# Shaping a nanobody against a Burkholderia barstar family protein

The target is a barstar family protein from Burkholderia.

Target sequence: MIESTEAKHIAEECGHGDWLIIFLPAGIASKDQLFDAVRSTCPLVPPLYSNRSWDALADSLWSGLSEVEQERIAIFWPNAGRMKVLEPEAFSIVTDILIDLCASLADSNVTASRAKTLLIFQTSS

Starting nanobody, numbered sequentially rather than by an antibody scheme: QVQLVETGGGLVQPGGSLKLSCAASGSTVTKYRMGWYRQAPGKQRELVATMFRGGSGASEDSVKGRFTISRDNAKNTVYLQMNSLKPEDTAVYYCNARVYRLPEYNYWGQGTQVTVSS

In silico complex, binder last:
Amino acid sequence: MIESTEAKHIAEECGHGDWLIIFLPAGIASKDQLFDAVRSTCPLVPPLYSNRSWDALADSLWSGLSEVEQERIAIFWPNAGRMKVLEPEAFSIVTDILIDLCASLADSNVTASRAKTLLIFQTSS
Amino acid sequence: QVQLVETGGGLVQPGGSLKLSCAASGSTVTKYRMGWYRQAPGKQRELVATMFRGGSGASEDSVKGRFTISRDNAKNTVYLQMNSLKPEDTAVYYCNARVYRLPEYNYWGQGTQVTVSS
């Protein structure tokens, strides 16, 4: 987890390159809010119509991110510590999903040599 | 190649409990997103529970509160604890190991029958 000021600087640096930059809304505190945030800010293929399945979130987000034109993607999650405190099990699950997405999107075999660099920034505020 | 072997299925009365085991060989379970699926006669196979690589488990809403997935890294085994079993839980239960949408890293066990009937 990084400081809000450092996250802002990194986002400005990404904005000068060929990055897709995604800001999750502030105040995510629950599984439902996390699903709503991803639905409103991230590419999803197919779209998610319910908040029931972490597996469906992982699959839809991977497919959506794999299809964007940019080779580099940054997702900023402001005040991620809020969800870590309020719903620690859900926070652990989504964090594991995001780590797995970073690894699998970087795999040249899976992406048919169209690998993506995915960076996740969880900020203190 | 990963081989998955499910055990622990059987006949149980409504309200009873079973614990399914999925023993893996050929690789370690921590490299994979592990899952339990079930398929009732005439129905599509459906996800029941997921164990993510980092060790977090999640059960689907239809069984939340009754089924719990767990992992024992030392035994290279994933479990499904099934409590408060109902007749609608009757199905063949399958273990799955996968690395996301990577076809060459998507392995299934043979399945184990769970029958809940009085």

All structures and binding outcomes here are computed predictions, not bench measurements.

## CDR2 and CDR3 along the target's helices

Step 1 is G57L, at a CDR2 glycine that only grazes target I93. For binding, is this variant an upgrade or a downgrade?

Prediction: A downgrade. The nanobody no longer has a reliable modelled position on the target. Glycine may allow a backbone shape or a close fit that leucine cannot. The starting design remains the running best.

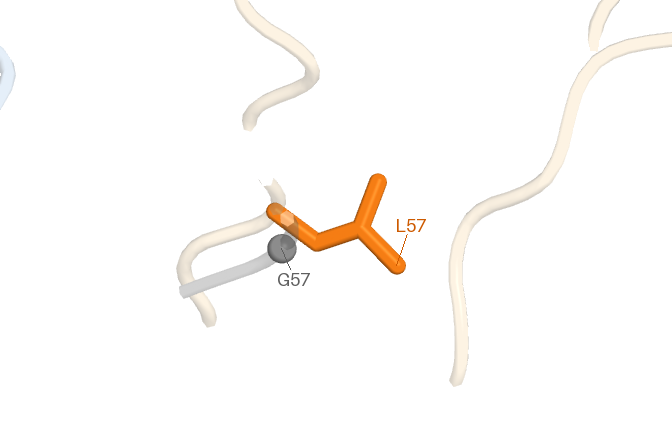
G57L, with no target residue near enough to draw; close-ups show the old side chain in gray, the new one in orange and target residues in blue. Dashes in these pictures mark polar contacts in a single prediction; the text follows the consensus of the predictions, so the two can differ.

Step 2 is Y100Q, in CDR3, where the tyrosine lies against target A58, W62, L101 and S104. Before it goes on the order sheet, does it hurt binding?

Prediction: No, it helps a great deal, and Y100Q joins the running best. Glutamine touches target W62 and V110, while binder S56 loses a hydrogen bond to target S92. A slimmer, flexible polar side chain may fit here more comfortably than a ring, though the contacts alone don't explain so large a gain.

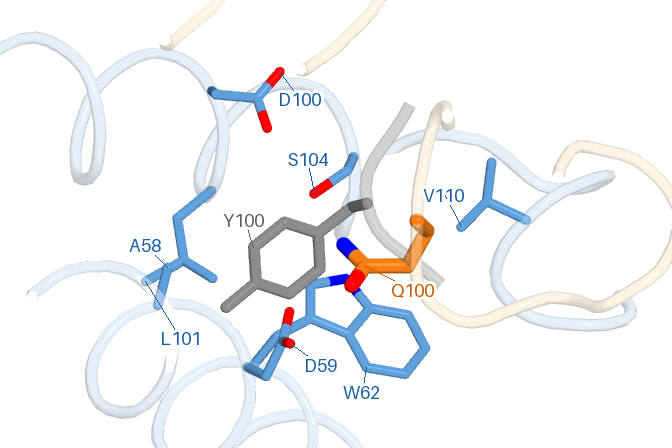
Y100Q among target A58, D59, W62, D100, L101, S104 and V110.

Step 3 pairs R53N with G57L in CDR2. The arginine forms a salt bridge with target D100, and the glycine brushes target I93. Does the pair raise, lower or preserve binding?

Prediction: It lowers it sharply, leaving no dependable binding pose. Asparagine lacks the charge for a salt bridge, but G57L already does harm alone in the starting design, so R53N's share is unknown. Neither is kept.

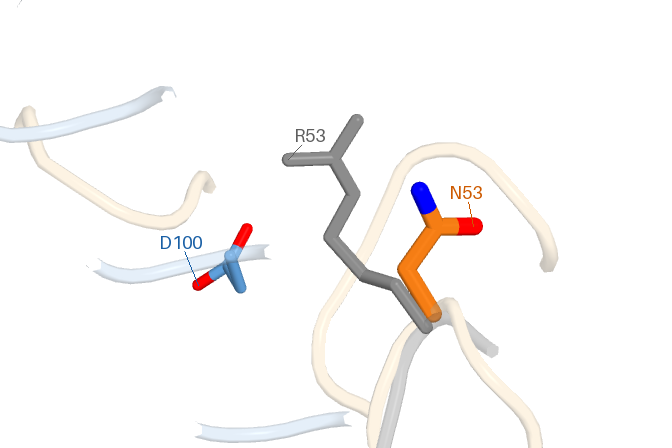
R53N beside target D100, with the variant laid onto the earlier design's pose.

Step 4 combines R33I in CDR1 with R101N in CDR3. In the running best, R33 forms salt bridges with target D55 and D59, and binder R101 also pairs with that D59. Is the combination favourable or unfavourable for binding?

Prediction: Strongly unfavourable, so both are dropped. No convincing complex emerges. Removing positive partners from these acidic residues is a plausible cause, though the two mutations' effects can't be separated.

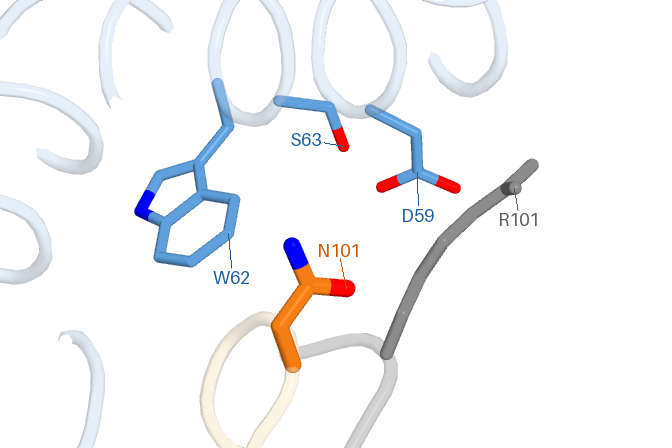
R101N with target D59, W62 and S63.

## The hydrophobic patch at target W54 and I93

Step 5 is A58I, at a CDR2 alanine that rests against target W54. Is this an upgrade or a downgrade for binding?

Prediction: A large downgrade, and alanine stays. Isoleucine reaches target I93 as well as W54, and binder V99 picks up target V110. But binder F52 loses target I93, and binder S56 and E60 lose hydrogen bonds to the target's S92 backbone and S53, respectively. The branched side chain probably makes room for itself at its neighbours' expense.

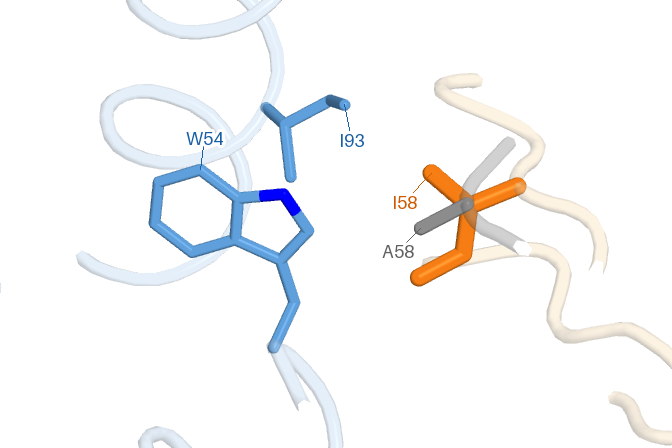
A58I next to target W54 and I93.

Step 6 brings F52Y and S56R into CDR2. The phenylalanine sits against target W54, I93 and I97. The serine touches target I93 and hydrogen-bonds to target D96 and the S92 backbone. Would ordering this pair cost us any binding?

Prediction: Yes, binding suffers badly, and neither is kept. The variant cannot be placed on the target with confidence. Arginine may be too long for the serine's snug site, and tyrosine adds a polar group to a greasy patch; either could contribute.

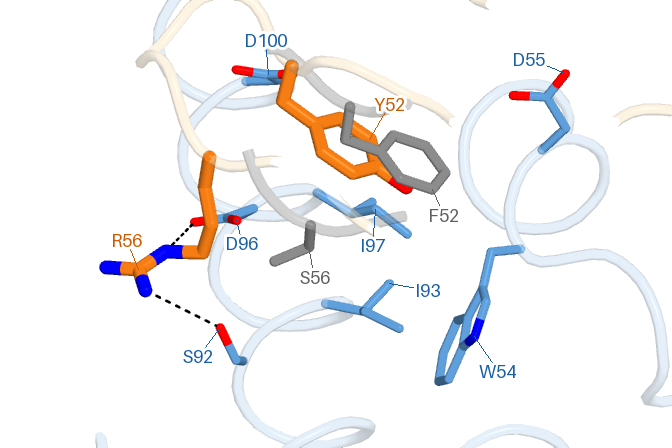
F52Y and S56R with target W54, D55, S92, I93, D96, I97 and D100.

Step 7 is F52Y alone, adding a hydroxyl to the ring that meets target W54, I93 and I97. Does it raise, lower or preserve binding?

Prediction: It lowers it greatly, so phenylalanine stays. Tyrosine holds on to target I93 and I97 and hydrogen-bonds to the target's D55 backbone, but both it and binder A58 lose target W54. The bond from binder E60 to target S53 also goes. Accommodating the hydroxyl seems to disturb the packing, and easing a like-charge encounter between binder K64 and target K31 doesn't make up for it.

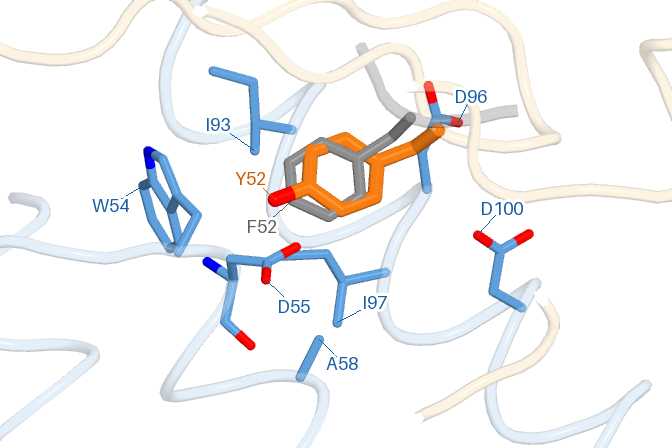
F52Y among target W54, D55, A58, I93, D96, I97 and D100.

Step 8 joins F52Y to S56A, altering the ring on target W54, I93 and I97 along with the serine bonded to target S92 and D96. Is that favourable or unfavourable for binding?

Prediction: Very unfavourable, and the running best stands. The nanobody shifts, putting Y52 on target I93 and D96, and A56 on target E89 and I93. Binder R33 trades target D55 and D59 for D96 and D100, while binder A58 leaves target W54. The new salt bridges appear to be a poor substitute for the original arrangement.

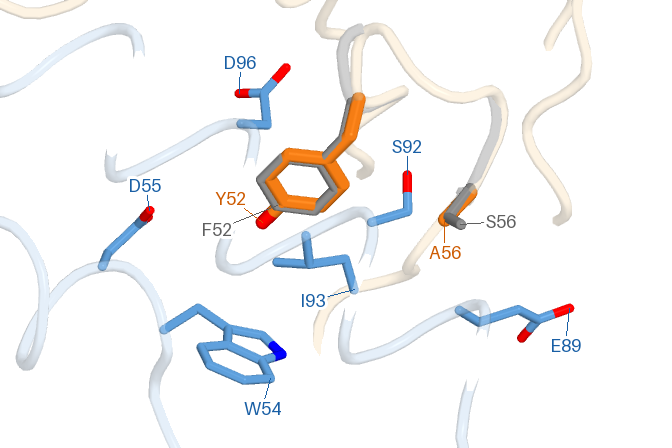
F52Y and S56A with target W54, D55, E89, S92, I93 and D96, the old binder laid onto the new pose.

## Facing the target's aspartates

Step 9 is R101K, at the CDR3 arginine that leans on target D59 and forms a salt bridge with it. For binding, is lysine an upgrade or a downgrade?

Prediction: A steep downgrade, with no trustworthy pose, so arginine stays. Lysine is also positive, which suggests that arginine's reach or its broad, flat tip matters beyond charge alone.

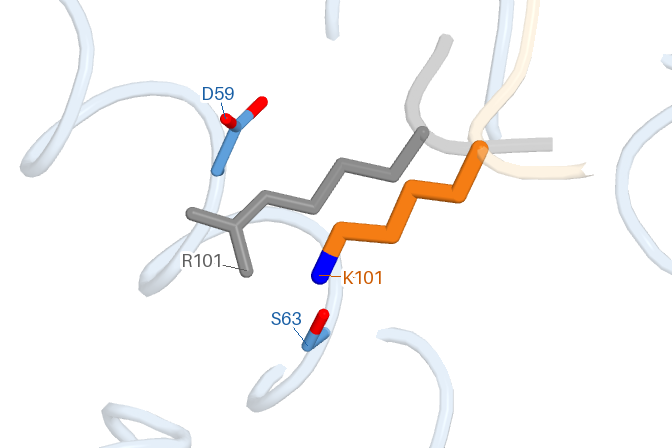
R101K near target D59 and S63, with the variant laid onto the earlier design's pose.

Step 10 is R53T, replacing the CDR2 arginine that makes a salt bridge to target D100. Before we order it, does it hurt binding?

Prediction: No, it helps, and R53T enters the running best. Threonine hydrogen-bonds to the same aspartate, and binder V99 gains contact with target V110. A short side chain may satisfy the aspartate while giving up less freedom of movement than a long arginine does.

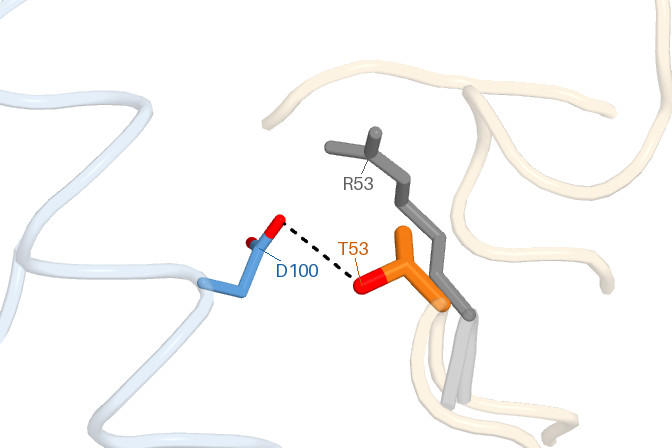
R53T beside target D100.

Step 11 combines S56T in CDR2 with R98K in CDR3. The serine touches target I93 and bonds to target D96 and the S92 backbone; the arginine forms salt bridges with target D55 and D59. Does the pair raise, lower or preserve binding?

Prediction: It raises it, and both are carried forward. Threonine keeps the I93 contact and the hydrogen bonds to target D96, and now rests against target S92 instead of bonding to it. Lysine retains the salt bridges, and binder T53 settles against target D100. Closer packing could explain the gain, but neither mutation can claim it alone.

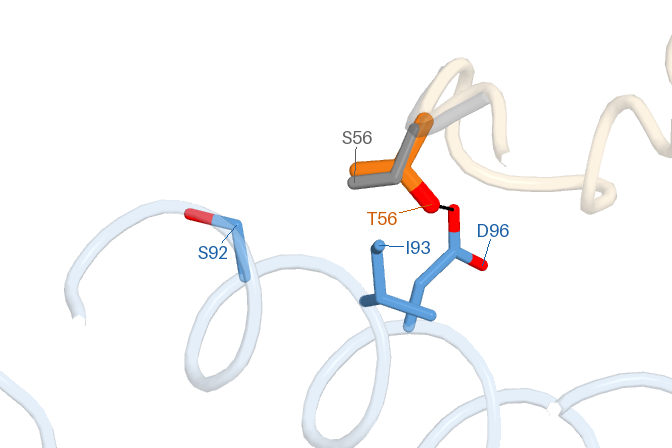
S56T with target S92, I93 and D96.

## CDR3 beside target W62 and V110

Step 12 is R101F. In the running best, this arginine lies along target D59, now without a salt bridge. Is phenylalanine favourable or unfavourable for binding?

Prediction: Markedly unfavourable, and it is discarded. The ring touches target D59 and W62, but binder L102 loses that tryptophan, binder Q100 loses its packing against target S104, and binder E60 its bond to target S53. The rigid ring may displace neighbours that arginine's shape accommodates.

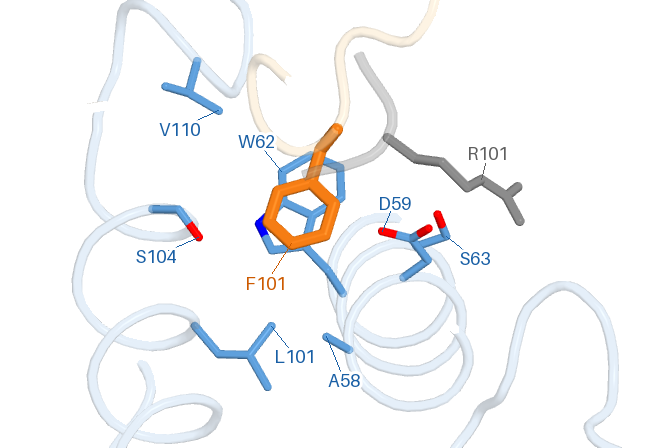
R101F among target A58, D59, W62, S63, L101, S104 and V110.

Step 13 is L102K, at the CDR3 leucine nestled against target W62 and V110. Is this variant a binding upgrade or downgrade?

Prediction: A major downgrade, so leucine stays. Lysine finds no lasting contact. Binder R101 moves from target D59 to W62 and V110, binder V99 loses target V110, and binder Q100 loses a hydrogen bond to target S104. This nonpolar surface probably offers a charged amine too little to draw it out of water.

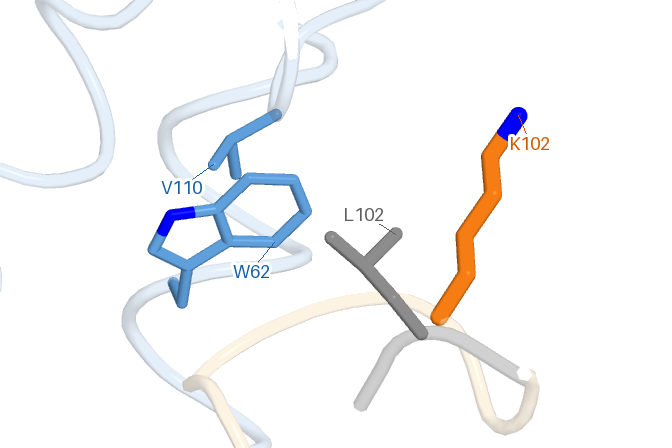
L102K beside target W62 and V110.

## CDR1 and CDR2 around target D55 and D96

Step 14 applies F52Y to the current running best, where the phenylalanine contacts target W54, D55, I93, D96 and I97. If it goes on the order sheet, does binding pay a price?

Prediction: Yes, a heavy one, and it is not kept. Tyrosine again bonds to the target's D55 backbone and loses W54. Binder A58 gains target I93, but binder E60, Q100 and L102 give up contacts with target S53, S104 and V110, respectively. The repeat supports the idea that the hydroxyl fits this site poorly.

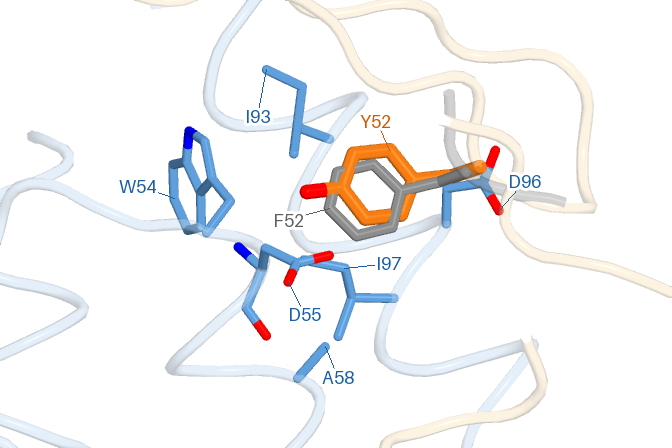
F52Y with target W54, D55, A58, I93, D96 and I97.

Step 15 pairs R33H with G54W. The CDR1 arginine forms salt bridges with target D55 and D59, and the CDR2 glycine's backbone hydrogen-bonds to target D96. Is binding raised, lowered or preserved?

Prediction: Lowered severely, with no well-defined complex, so both are dropped. Histidine is shorter than arginine and mostly uncharged, while tryptophan needs far more room than glycine. Either could be responsible.

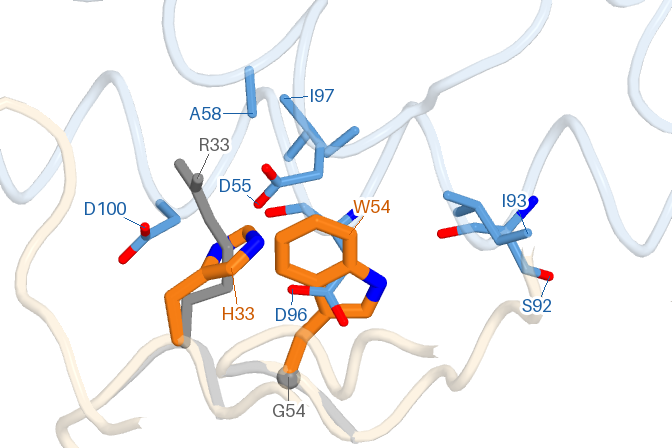
G54W and R33H near target D55, I93, D96, I97 and D100, with the variant laid onto the earlier design's pose.

Step 16 combines R33I with T56S. The arginine pairs with target D55 and D59; the threonine touches target S92 and I93 and hydrogen-bonds to target D96. Is the change favourable or unfavourable for binding?

Prediction: Highly unfavourable, and neither is kept. Isoleucine only skims target D100, while serine resumes its earlier contacts. Binder K98 loses its salt bridge to target D59, and binder Q100 its hydrogen bonds to target D100 and S104. Since earlier running bests carry this serine, losing the arginine is the likelier cause, though it isn't tested alone.

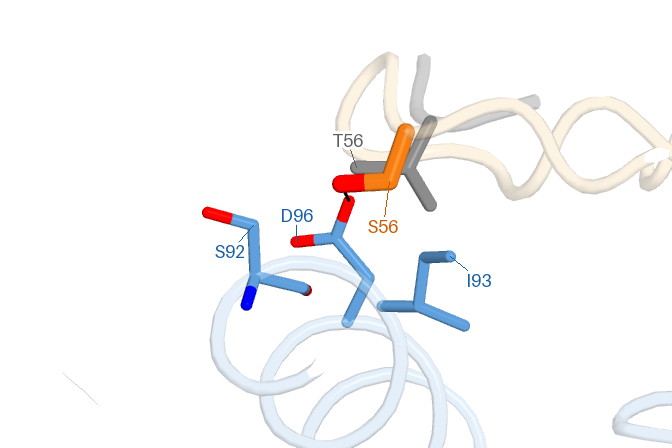
T56S with target S92, I93 and D96.

## What this target wants from a binder

The best design overall comes from step 11. It carries R53T, S56T, R98K and Y100Q, has a confidently modelled interface, and is predicted to bind far better than the start.

Final nanobody: QVQLVETGGGLVQPGGSLKLSCAASGSTVTKYRMGWYRQAPGKQRELVATMFTGGTGASEDSVKGRFTISRDNAKNTVYLQMNSLKPEDTAVYYCNAKVQRLPEYNYWGQGTQVTVSS

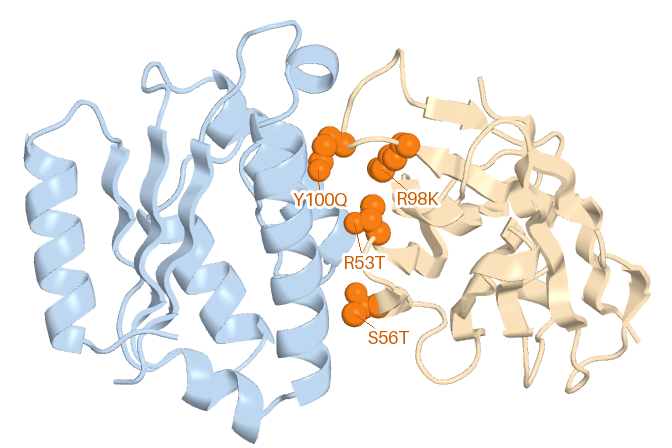
The whole final complex, with the target pale blue, the binder pale orange and side chains that differ from the start as orange spheres.

The predictions favour positive charges facing target D55 and D59, supplied by binder R33 and K98, with arginine specifically at binder position 101. They also favour nonpolar side chains on the hydrophobic patches: binder F52 on target W54, I93 and I97, and binder L102 on target W62 and V110, with binder V99 alongside.

Near target D96 and D100, the preference is for modestly sized, neutral polar groups. Binder T53, T56 and Q100 hydrogen-bond to these aspartates, joined by the backbones of binder G54 and G55.

On the binder, the predictions argue against tyrosine at 52, extra bulk at 57 or 58, lysine at 102 and replacing R101. Replacing R33 also looks risky, though that evidence comes only from paired mutations. A new contact is worth weighing against what its neighbours lose, because several variants gain one and are still predicted to bind much worse.